# A helical minibinder against a cystatin domain

The binder covers a surface of the target made from three neighbouring parts: a flexible, glycine-rich N-terminal segment, a hairpin tipped with small hydrophobic residues, and a short turn carrying a proline and a histidine. The target is a cystatin domain-containing protein from Eumetazoa. The binder, 81 residues long, meets it with its second and third helices.

Target sequence: MLRGGIGEVKPATPEVQELCNQLKADAEKHSGENYDEFVALEYKTQVVAGTNYFIKVCVGSESYIHLRVYQPLPHTKQPPQLSSCQMSKAKHDEISYF

Starting binder: EKNIREILRSFRKWAMKTFKENGFSEEDALYVVDELEEDIREAIAGMSEEEALEKLEEYIEERKELVEEIIEQFKKQLASR

Predicted structure:
Amino acid sequence: MLRGGIGEVKPATPEVQELCNQLKADAEKHSGENYDEFVALEYKTQVVAGTNYFIKVCVGSESYIHLRVYQPLPHTKQPPQLSSCQMSKAKHDEISYF
Amino acid sequence: EKNIREILRSFRKWAMKTFKENGFSEEDALYVVDELEEDIREAIAGMSEEEALEKLEEYIEERKELVEEIIEQFKKQLASR
């Protein structure tokens, strides 16, 4: 737990969608589901030694999940990592700090 | 505008120096400082100049504390390698 400095919600960008694409398999492994849709809608960030992303993802017909993704600092040359996810979210559920 | 810009520039200079003194590369320091500055700019977006100036001191103080926390996290990451 680093702090409650989570920023304002922002619409997803191609860069955020790419983060989600890289972690789709990990999210499916966690949920036991196979997602035909995996579309980032909006996100928040938290500044750490790197970046924590909290992303709302549409995974199908009125089906949403929230992902927590950690992007390590540039020097590490490490890809983003799925830290956790929240299943069974509603379209208008606020992205929370988790 | 001018005062806001000068205040942010001062914070950026301090933060870059502080990160580098604690082992961050230029690349890593720029990455984190850019994020911190963007967070502040987003927080004051849409405020009047007077309101922004009042809030800016608070937001910067919070980010200075965050800088220390980030440095501690960084050192723990290095120790866990």

All structures and effects on binding described here are computed, and none has been measured. Each trial edits the incumbent, the best design up to that point, and is compared with it.

## 1. Tyr31→Phe

With Tyr31→Phe in helix 2, the design is a poorer predicted binder. The tyrosine lies against the target's Gly50 and Pro74 and hydrogen-bonds to its Thr51. Phenylalanine keeps the packing and still touches Thr51, but has no hydroxyl to bond with it, which probably accounts for the loss. Tyr31 stays.

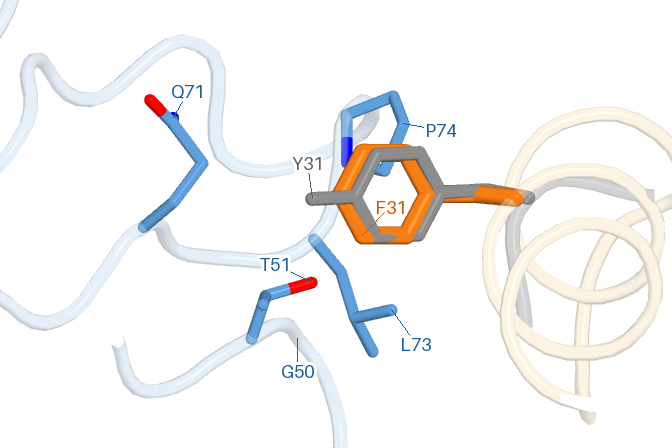
Tyr31→Phe near Gly50, Thr51 and Pro74, with the old side chain in gray, the new one in orange and the target's residues in blue. Throughout, dashed lines are the polar contacts of just the one model drawn; the text follows the consensus of the predictions, so the two can differ.

## 2. Ile70→Phe

Ile70→Phe, in helix 3, gives a far poorer predicted binder. The isoleucine rests on the target's Val47, Val48 and Ala49, at the hairpin tip. The phenylalanine variant cannot be placed on the target with confidence, so its contacts are unknown. A rigid ring may be too large for this spot, and the edit is dropped.

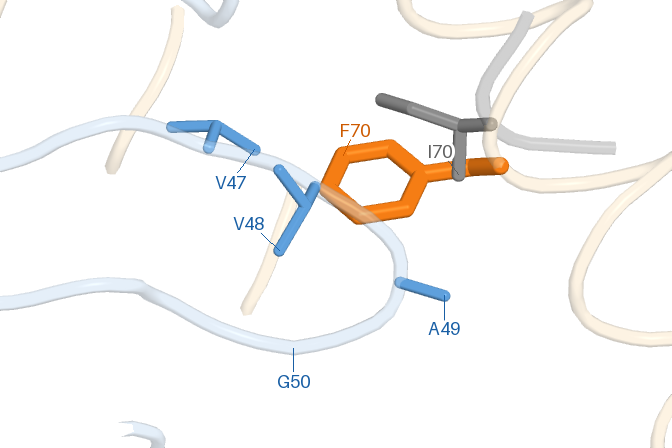
Ile70→Phe beside target residues Val47, Val48, Ala49 and Gly50.

## 3. Glu65→Tyr

After Glu65→Tyr, the design is about as good a predicted binder as before. Neither side chain at this helix 3 position makes lasting contact with the target, and the incumbent stands.

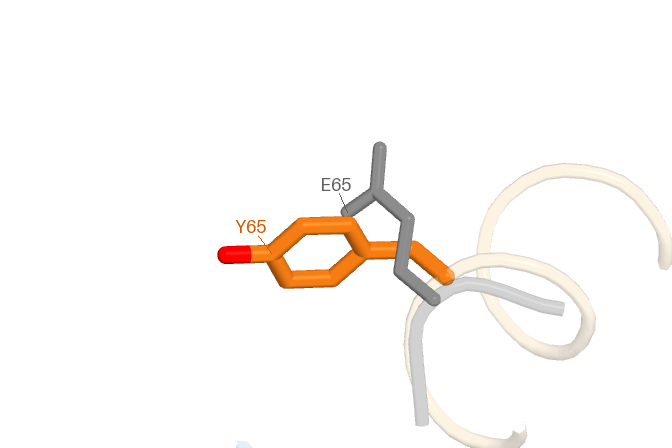
Glu65→Tyr, with no target residue near enough to draw.

## 4. Glu35→Lys

Glu35→Lys makes a better predicted binder and becomes the incumbent. In helix 2, the glutamate packs against the target's Val47 and Thr51 and hydrogen-bonds to the latter. Lysine keeps the packing and gives up the bond, so the contacts do not explain the gain. Reversing a charge on this acidic helix may help, but no new salt bridge appears.

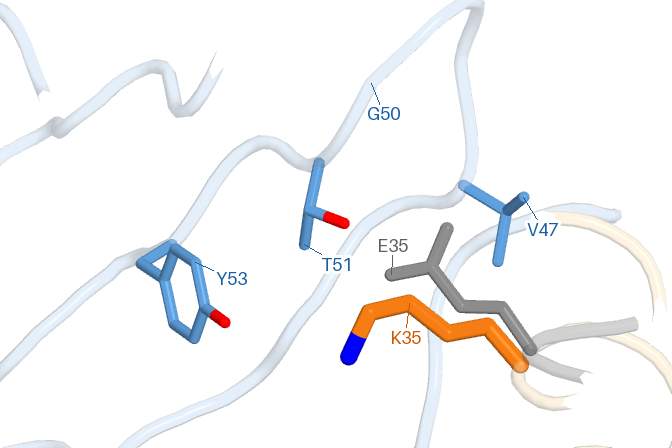
Glu35→Lys with the target's Val47, Thr51 and Tyr53.

## 5. Gln77→Met

Gln77→Met leaves predicted binding essentially unchanged. In this incumbent the glutamine, late in helix 3, only grazes the target's Ala49, Tyr70 and Leu73, and methionine brushes the first two. Elsewhere, binder Leu66 picks up a contact with target Gly4, to no evident benefit. The edit is not kept.

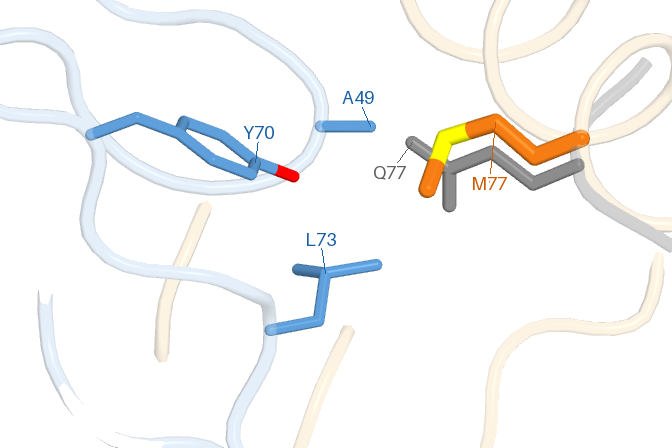
Gln77→Met near the target's Ala49, Tyr70 and Leu73.

## 6. Glu42→Asp

A better predicted binder results from Glu42→Asp, which is carried forward. Both acids form a salt bridge from helix 2 to the target's Lys10, while the packing shifts from Lys10 to the target's Glu8. The shorter side chain may hold the same charge pair with less loss of flexibility, though the contacts leave the reason open.

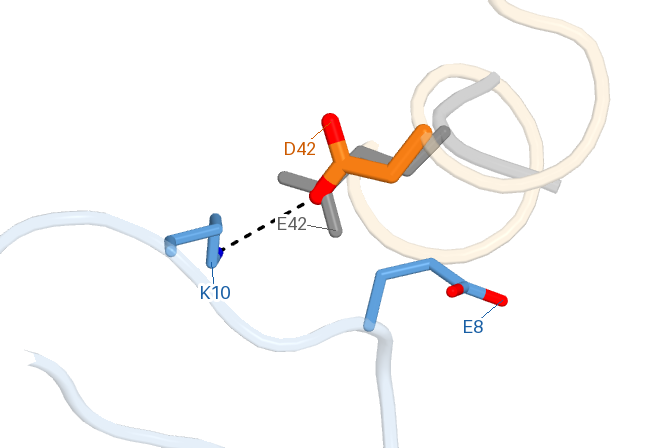
Glu42→Asp with target residues Glu8 and Lys10.

## 7. Asp39→His

The design with Asp39→His is a better predicted binder and takes over as incumbent. From helix 2, the aspartate hardly reaches the target's Gly5, Gly7, Thr45 and Val47. Histidine packs against the target's Ile6, Gly7 and Val47 and hydrogen-bonds to Thr45 and the backbone of Gly5. Its flat ring can both donate and accept hydrogen bonds, and it seems well suited to linking the N-terminal segment with the hairpin strand.

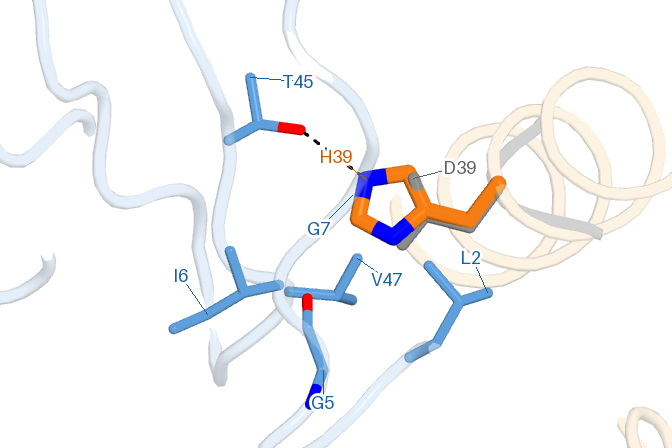
Asp39→His among the target's Gly5, Ile6, Gly7, Thr45 and Val47.

## 8. His39→Val

His39→Val yields a far poorer predicted binder. The hydrogen bonds to the target's Gly5 and Thr45 disappear, and valine only skims Gly4 through Gly7 and Val47. Taken with the aspartate result, this suggests that the site needs reach as well as polar atoms. His39 is retained.

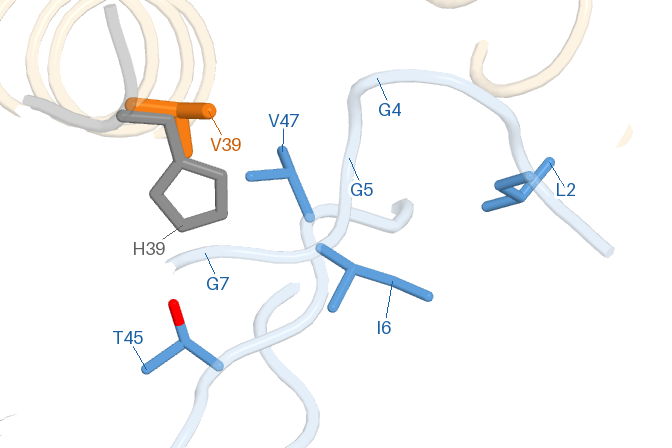
His39→Val beside the target's Gly4 through Gly7, Thr45 and Val47.

## 9. Gln77→Met

Tried on the present incumbent, Gln77→Met gives neither a better nor a poorer predicted binder. Here the glutamine hydrogen-bonds to the target's Tyr70, whereas methionine merely brushes Tyr70 and Ala49. The bond appears to contribute little. Gln77 remains.

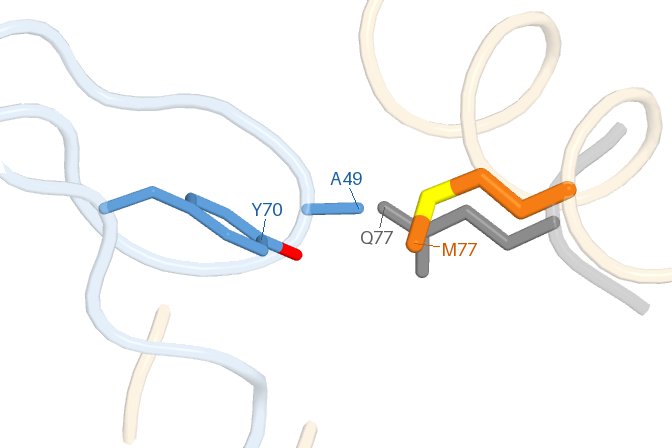
Gln77→Met with the target's Ala49 and Tyr70.

## 10. Arg63→Asn and Leu66→His

Together, Arg63→Asn and Leu66→His in helix 3 produce a better predicted binder, and both are kept. Arg63 has no persistent contact, and Asn63 just grazes the target's Leu2. Leu66 lies against target Gly5; His66 covers both Gly4 and Gly5 and hydrogen-bonds to the backbone of target Val47, which a leucine side chain cannot do.

The surrounding contacts also move. Binder His39 and Ile40 now pack against the target's Leu2, and binder Val32 against its Val47, while His39 loses Val47 and binder Ile70 loses target Ala49. The new bond and the enclosure of Leu2 are plausible sources of the gain, but it cannot be assigned to either edit alone.

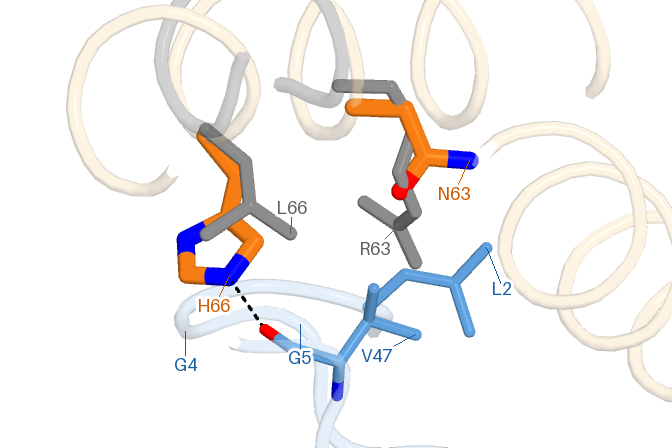
Arg63→Asn and Leu66→His near the target's Leu2, Gly4, Gly5 and Val47.

## 11. Phe19→Leu

Predicted binding holds level with Phe19→Leu. This helix 1 position has no stable contact with the target in either form. Binder Tyr31 gains a contact with target Leu73 and binder Val32 loses one with target Val47, with no net effect. The incumbent is unchanged.

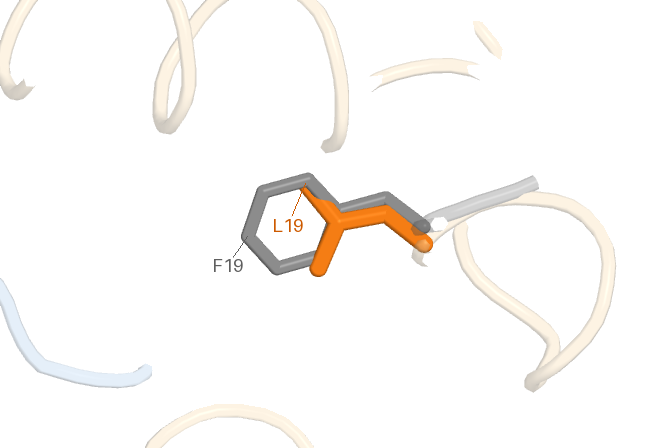
Phe19→Leu, with no target residue close enough to show.

## 12. Glu38→Tyr

Glu38→Tyr gives a comparable predicted binder and is not adopted. The helix 2 glutamate forms a salt bridge with the target's Lys10, which the tyrosine scarcely touches. The bridge may be dispensable because binder Asp42 also pairs with Lys10. Its loss could also be offset by new contacts, of binder Tyr59 with target Met1 and binder Ile70 with target Ala49.

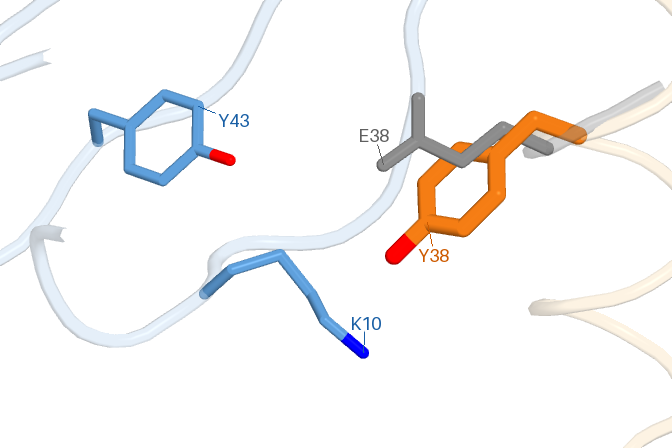
Asp-neighbouring edit Glu38→Tyr with the target's Lys10 and Tyr43.

## 13. Asp28→Ile

Asp28→Ile makes the design a poorer predicted binder. Early in helix 2, the aspartate packs against the target's Leu73 and His75 and hydrogen-bonds to both the backbone and the side chain of His75. Isoleucine preserves only the packing, so the missing bonds are the likeliest cause.

Binder Tyr31 gains target Leu73, but binder Glu27 and Val32 lose the target's Pro74 and Val47, respectively, and the salt bridge from binder Glu65 to target Arg3 breaks. Asp28 stays.

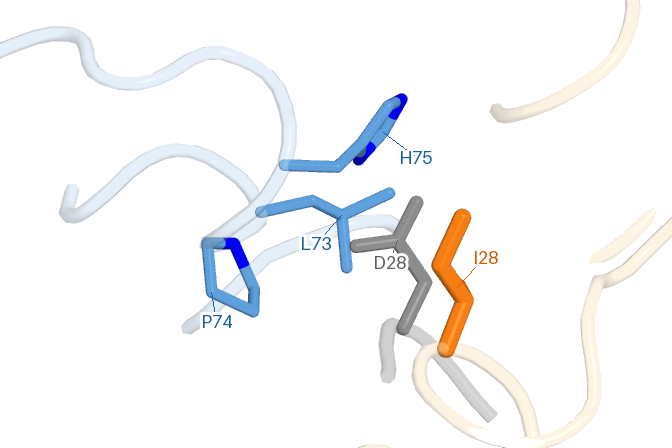
Asp28→Ile beside the target's Leu73, Pro74 and His75.

## 14. Glu68→Gln and Leu78→Val

The pair Glu68→Gln and Leu78→Val makes no appreciable difference to predicted binding. Both positions are in helix 3, but neither engages the target consistently before or after. Neither edit is carried forward.

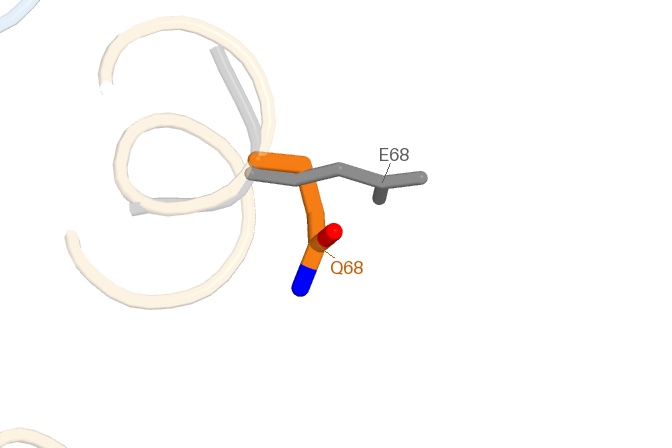
Glu68→Gln, with no target residue within drawing distance.

## 15. Glu27→Met and Asp28→Ser

Combining Glu27→Met with Asp28→Ser gives a poorer predicted binder, and both are discarded. Met27 keeps the glutamate's contact with the target's Pro74 and adds His75. Ser28 still touches target Leu73 and hydrogen-bonds to the His75 side chain, but loses the backbone bond and the packing on that residue.

New contacts of binder Tyr59 with target Met1 and binder Ile70 with target Ala49 do not make up the difference. A weaker hold on His75 would agree with trial 13, although these two edits are not tested separately.

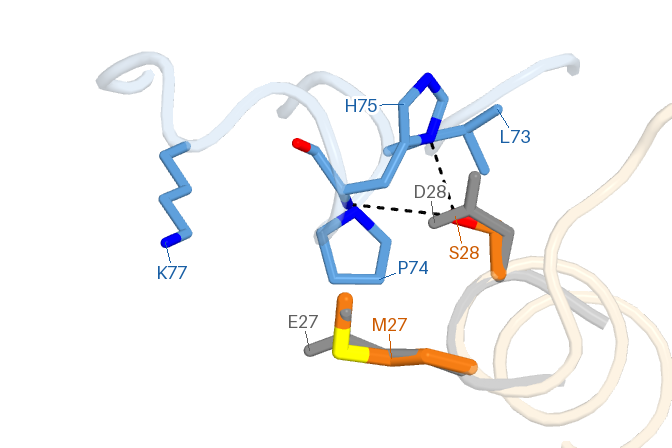
Glu27→Met and Asp28→Ser with the target's Leu73, Pro74, His75 and Lys77.

## 16. Glu58→Asp

With Glu58→Asp, the design is an equivalent predicted binder. The edit shortens an acid in helix 3 that has no regular contact with the target at either length. The incumbent keeps Glu58.

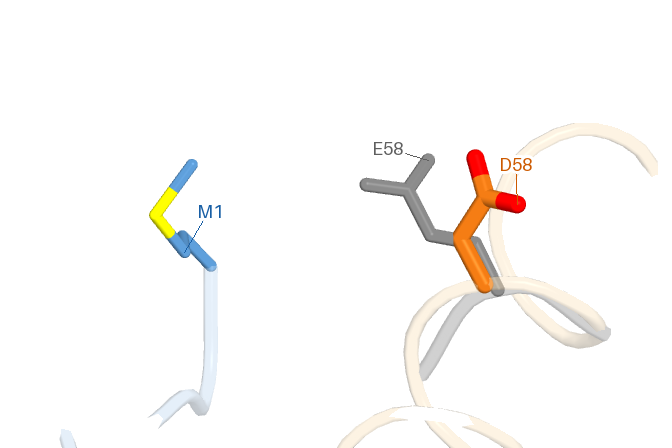
Glu58→Asp near the target's Met1.

## 17. Tyr31→Leu and Glu58→Asp

Tyr31→Leu together with Glu58→Asp is a far poorer predicted binder, and neither edit is kept. Asp58 again has no lasting contact and is neutral alone in trial 16, which points to position 31. Leucine still reaches the target's Pro74 but loses both the packing on Gly50 and the hydrogen bond to Thr51.

Farther off, binder His39 loses target Leu2, and binder Glu62 and Glu65 lose target Arg3, although binder Ile70 regains target Ala49. Alongside trial 1, this suggests that tyrosine's ring and hydroxyl both matter.

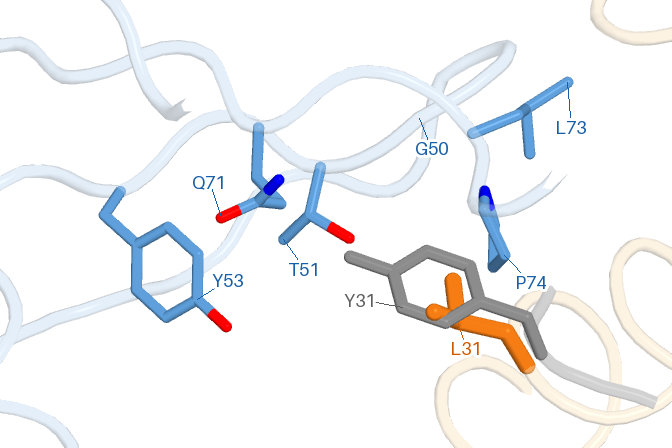
Tyr31→Leu near the target's Gly50, Thr51, Tyr53 and Pro74.

## 18. Gln77→Met

On this incumbent, Gln77→Met again leaves predicted binding about where it was. The glutamine now hydrogen-bonds to the target's Tyr70 and to the backbone of its Ala49, and methionine makes only glancing contact with them. Bonds at the rim of an interface compete with water, which may be why these are so easily spared. Gln77 stays.

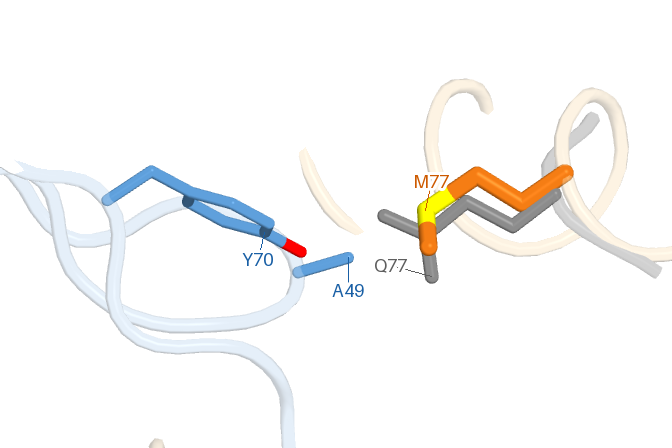
Gln77→Met alongside target residues Ala49 and Tyr70.

## 19. His66→Tyr

His66→Tyr is a poorer predicted binder and is rejected. Locally it looks sound: tyrosine keeps the packing on the target's Gly4 and Gly5 and the bond to the Val47 backbone, and adds a bond to the Gly4 backbone.

However, binder Val32 loses target Val47, binder His39 loses target Leu2, and binder Glu62 no longer bonds to the Leu2 backbone. The larger ring may disturb the seating of the N-terminal segment, costing more than its extra bond returns.

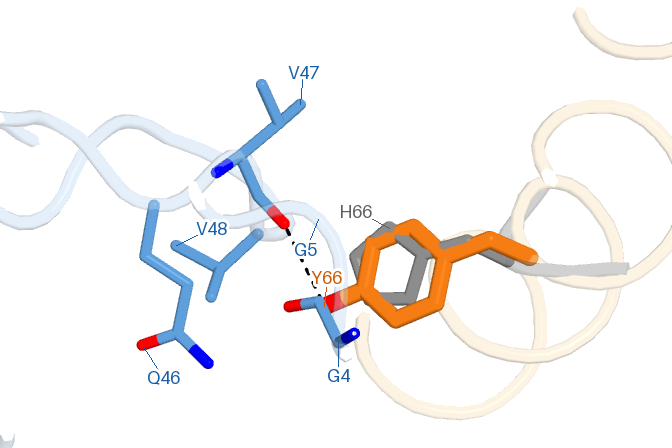
His66→Tyr with the target's Gly4, Gly5, Gln46, Val47 and Val48.

## What this target wants from a binder

The best design is the one from trial 10, which carries Glu35→Lys, Asp39→His, Glu42→Asp, Arg63→Asn and Leu66→His. It is a far better predicted binder than the starting design, and its interface is modelled with confidence.

Final binder: EKNIREILRSFRKWAMKTFKENGFSEEDALYVVDKLEEHIRDAIAGMSEEEALEKLEEYIEENKEHVEEIIEQFKKQLASR

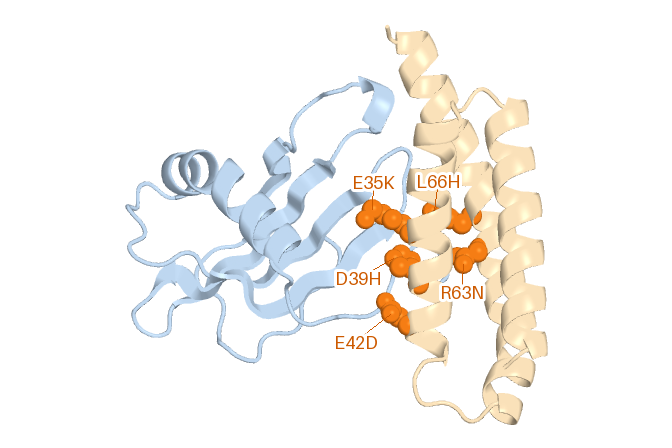
The final complex, with the target in pale blue, the binder in pale orange and the side chains that differ from the start as orange spheres.

At the target's N-terminal segment, the predictions favor rings of moderate size that can hydrogen-bond to exposed backbone. Binder His39 links target Gly5 and Thr45, while binder His66, introduced together with Asn63, lies over the glycines and bonds to target Val47. Around them, binder Ile40, Ala43, Tyr59 and Glu62 help enclose the target's Leu2.

At the hairpin, they favor aliphatic packing, with binder Val32, Leu36 and Ile70 on the target's Val47. Binder position 31 does best with tyrosine, which spans target Gly50 and Pro74 and bonds to Thr51, and position 35 does better with lysine than glutamate. At the two ends of the site, they favor short acids: binder Asp28 for the target's His75 and binder Asp42 for its Lys10.

The predictions argue against extra bulk at binder positions 66 and 70, a short side chain at 39, and loss of hydrogen bonding at 28 or 31. The edits tried at binder positions 38 and 77, and at those with little or no contact, change predicted binding little.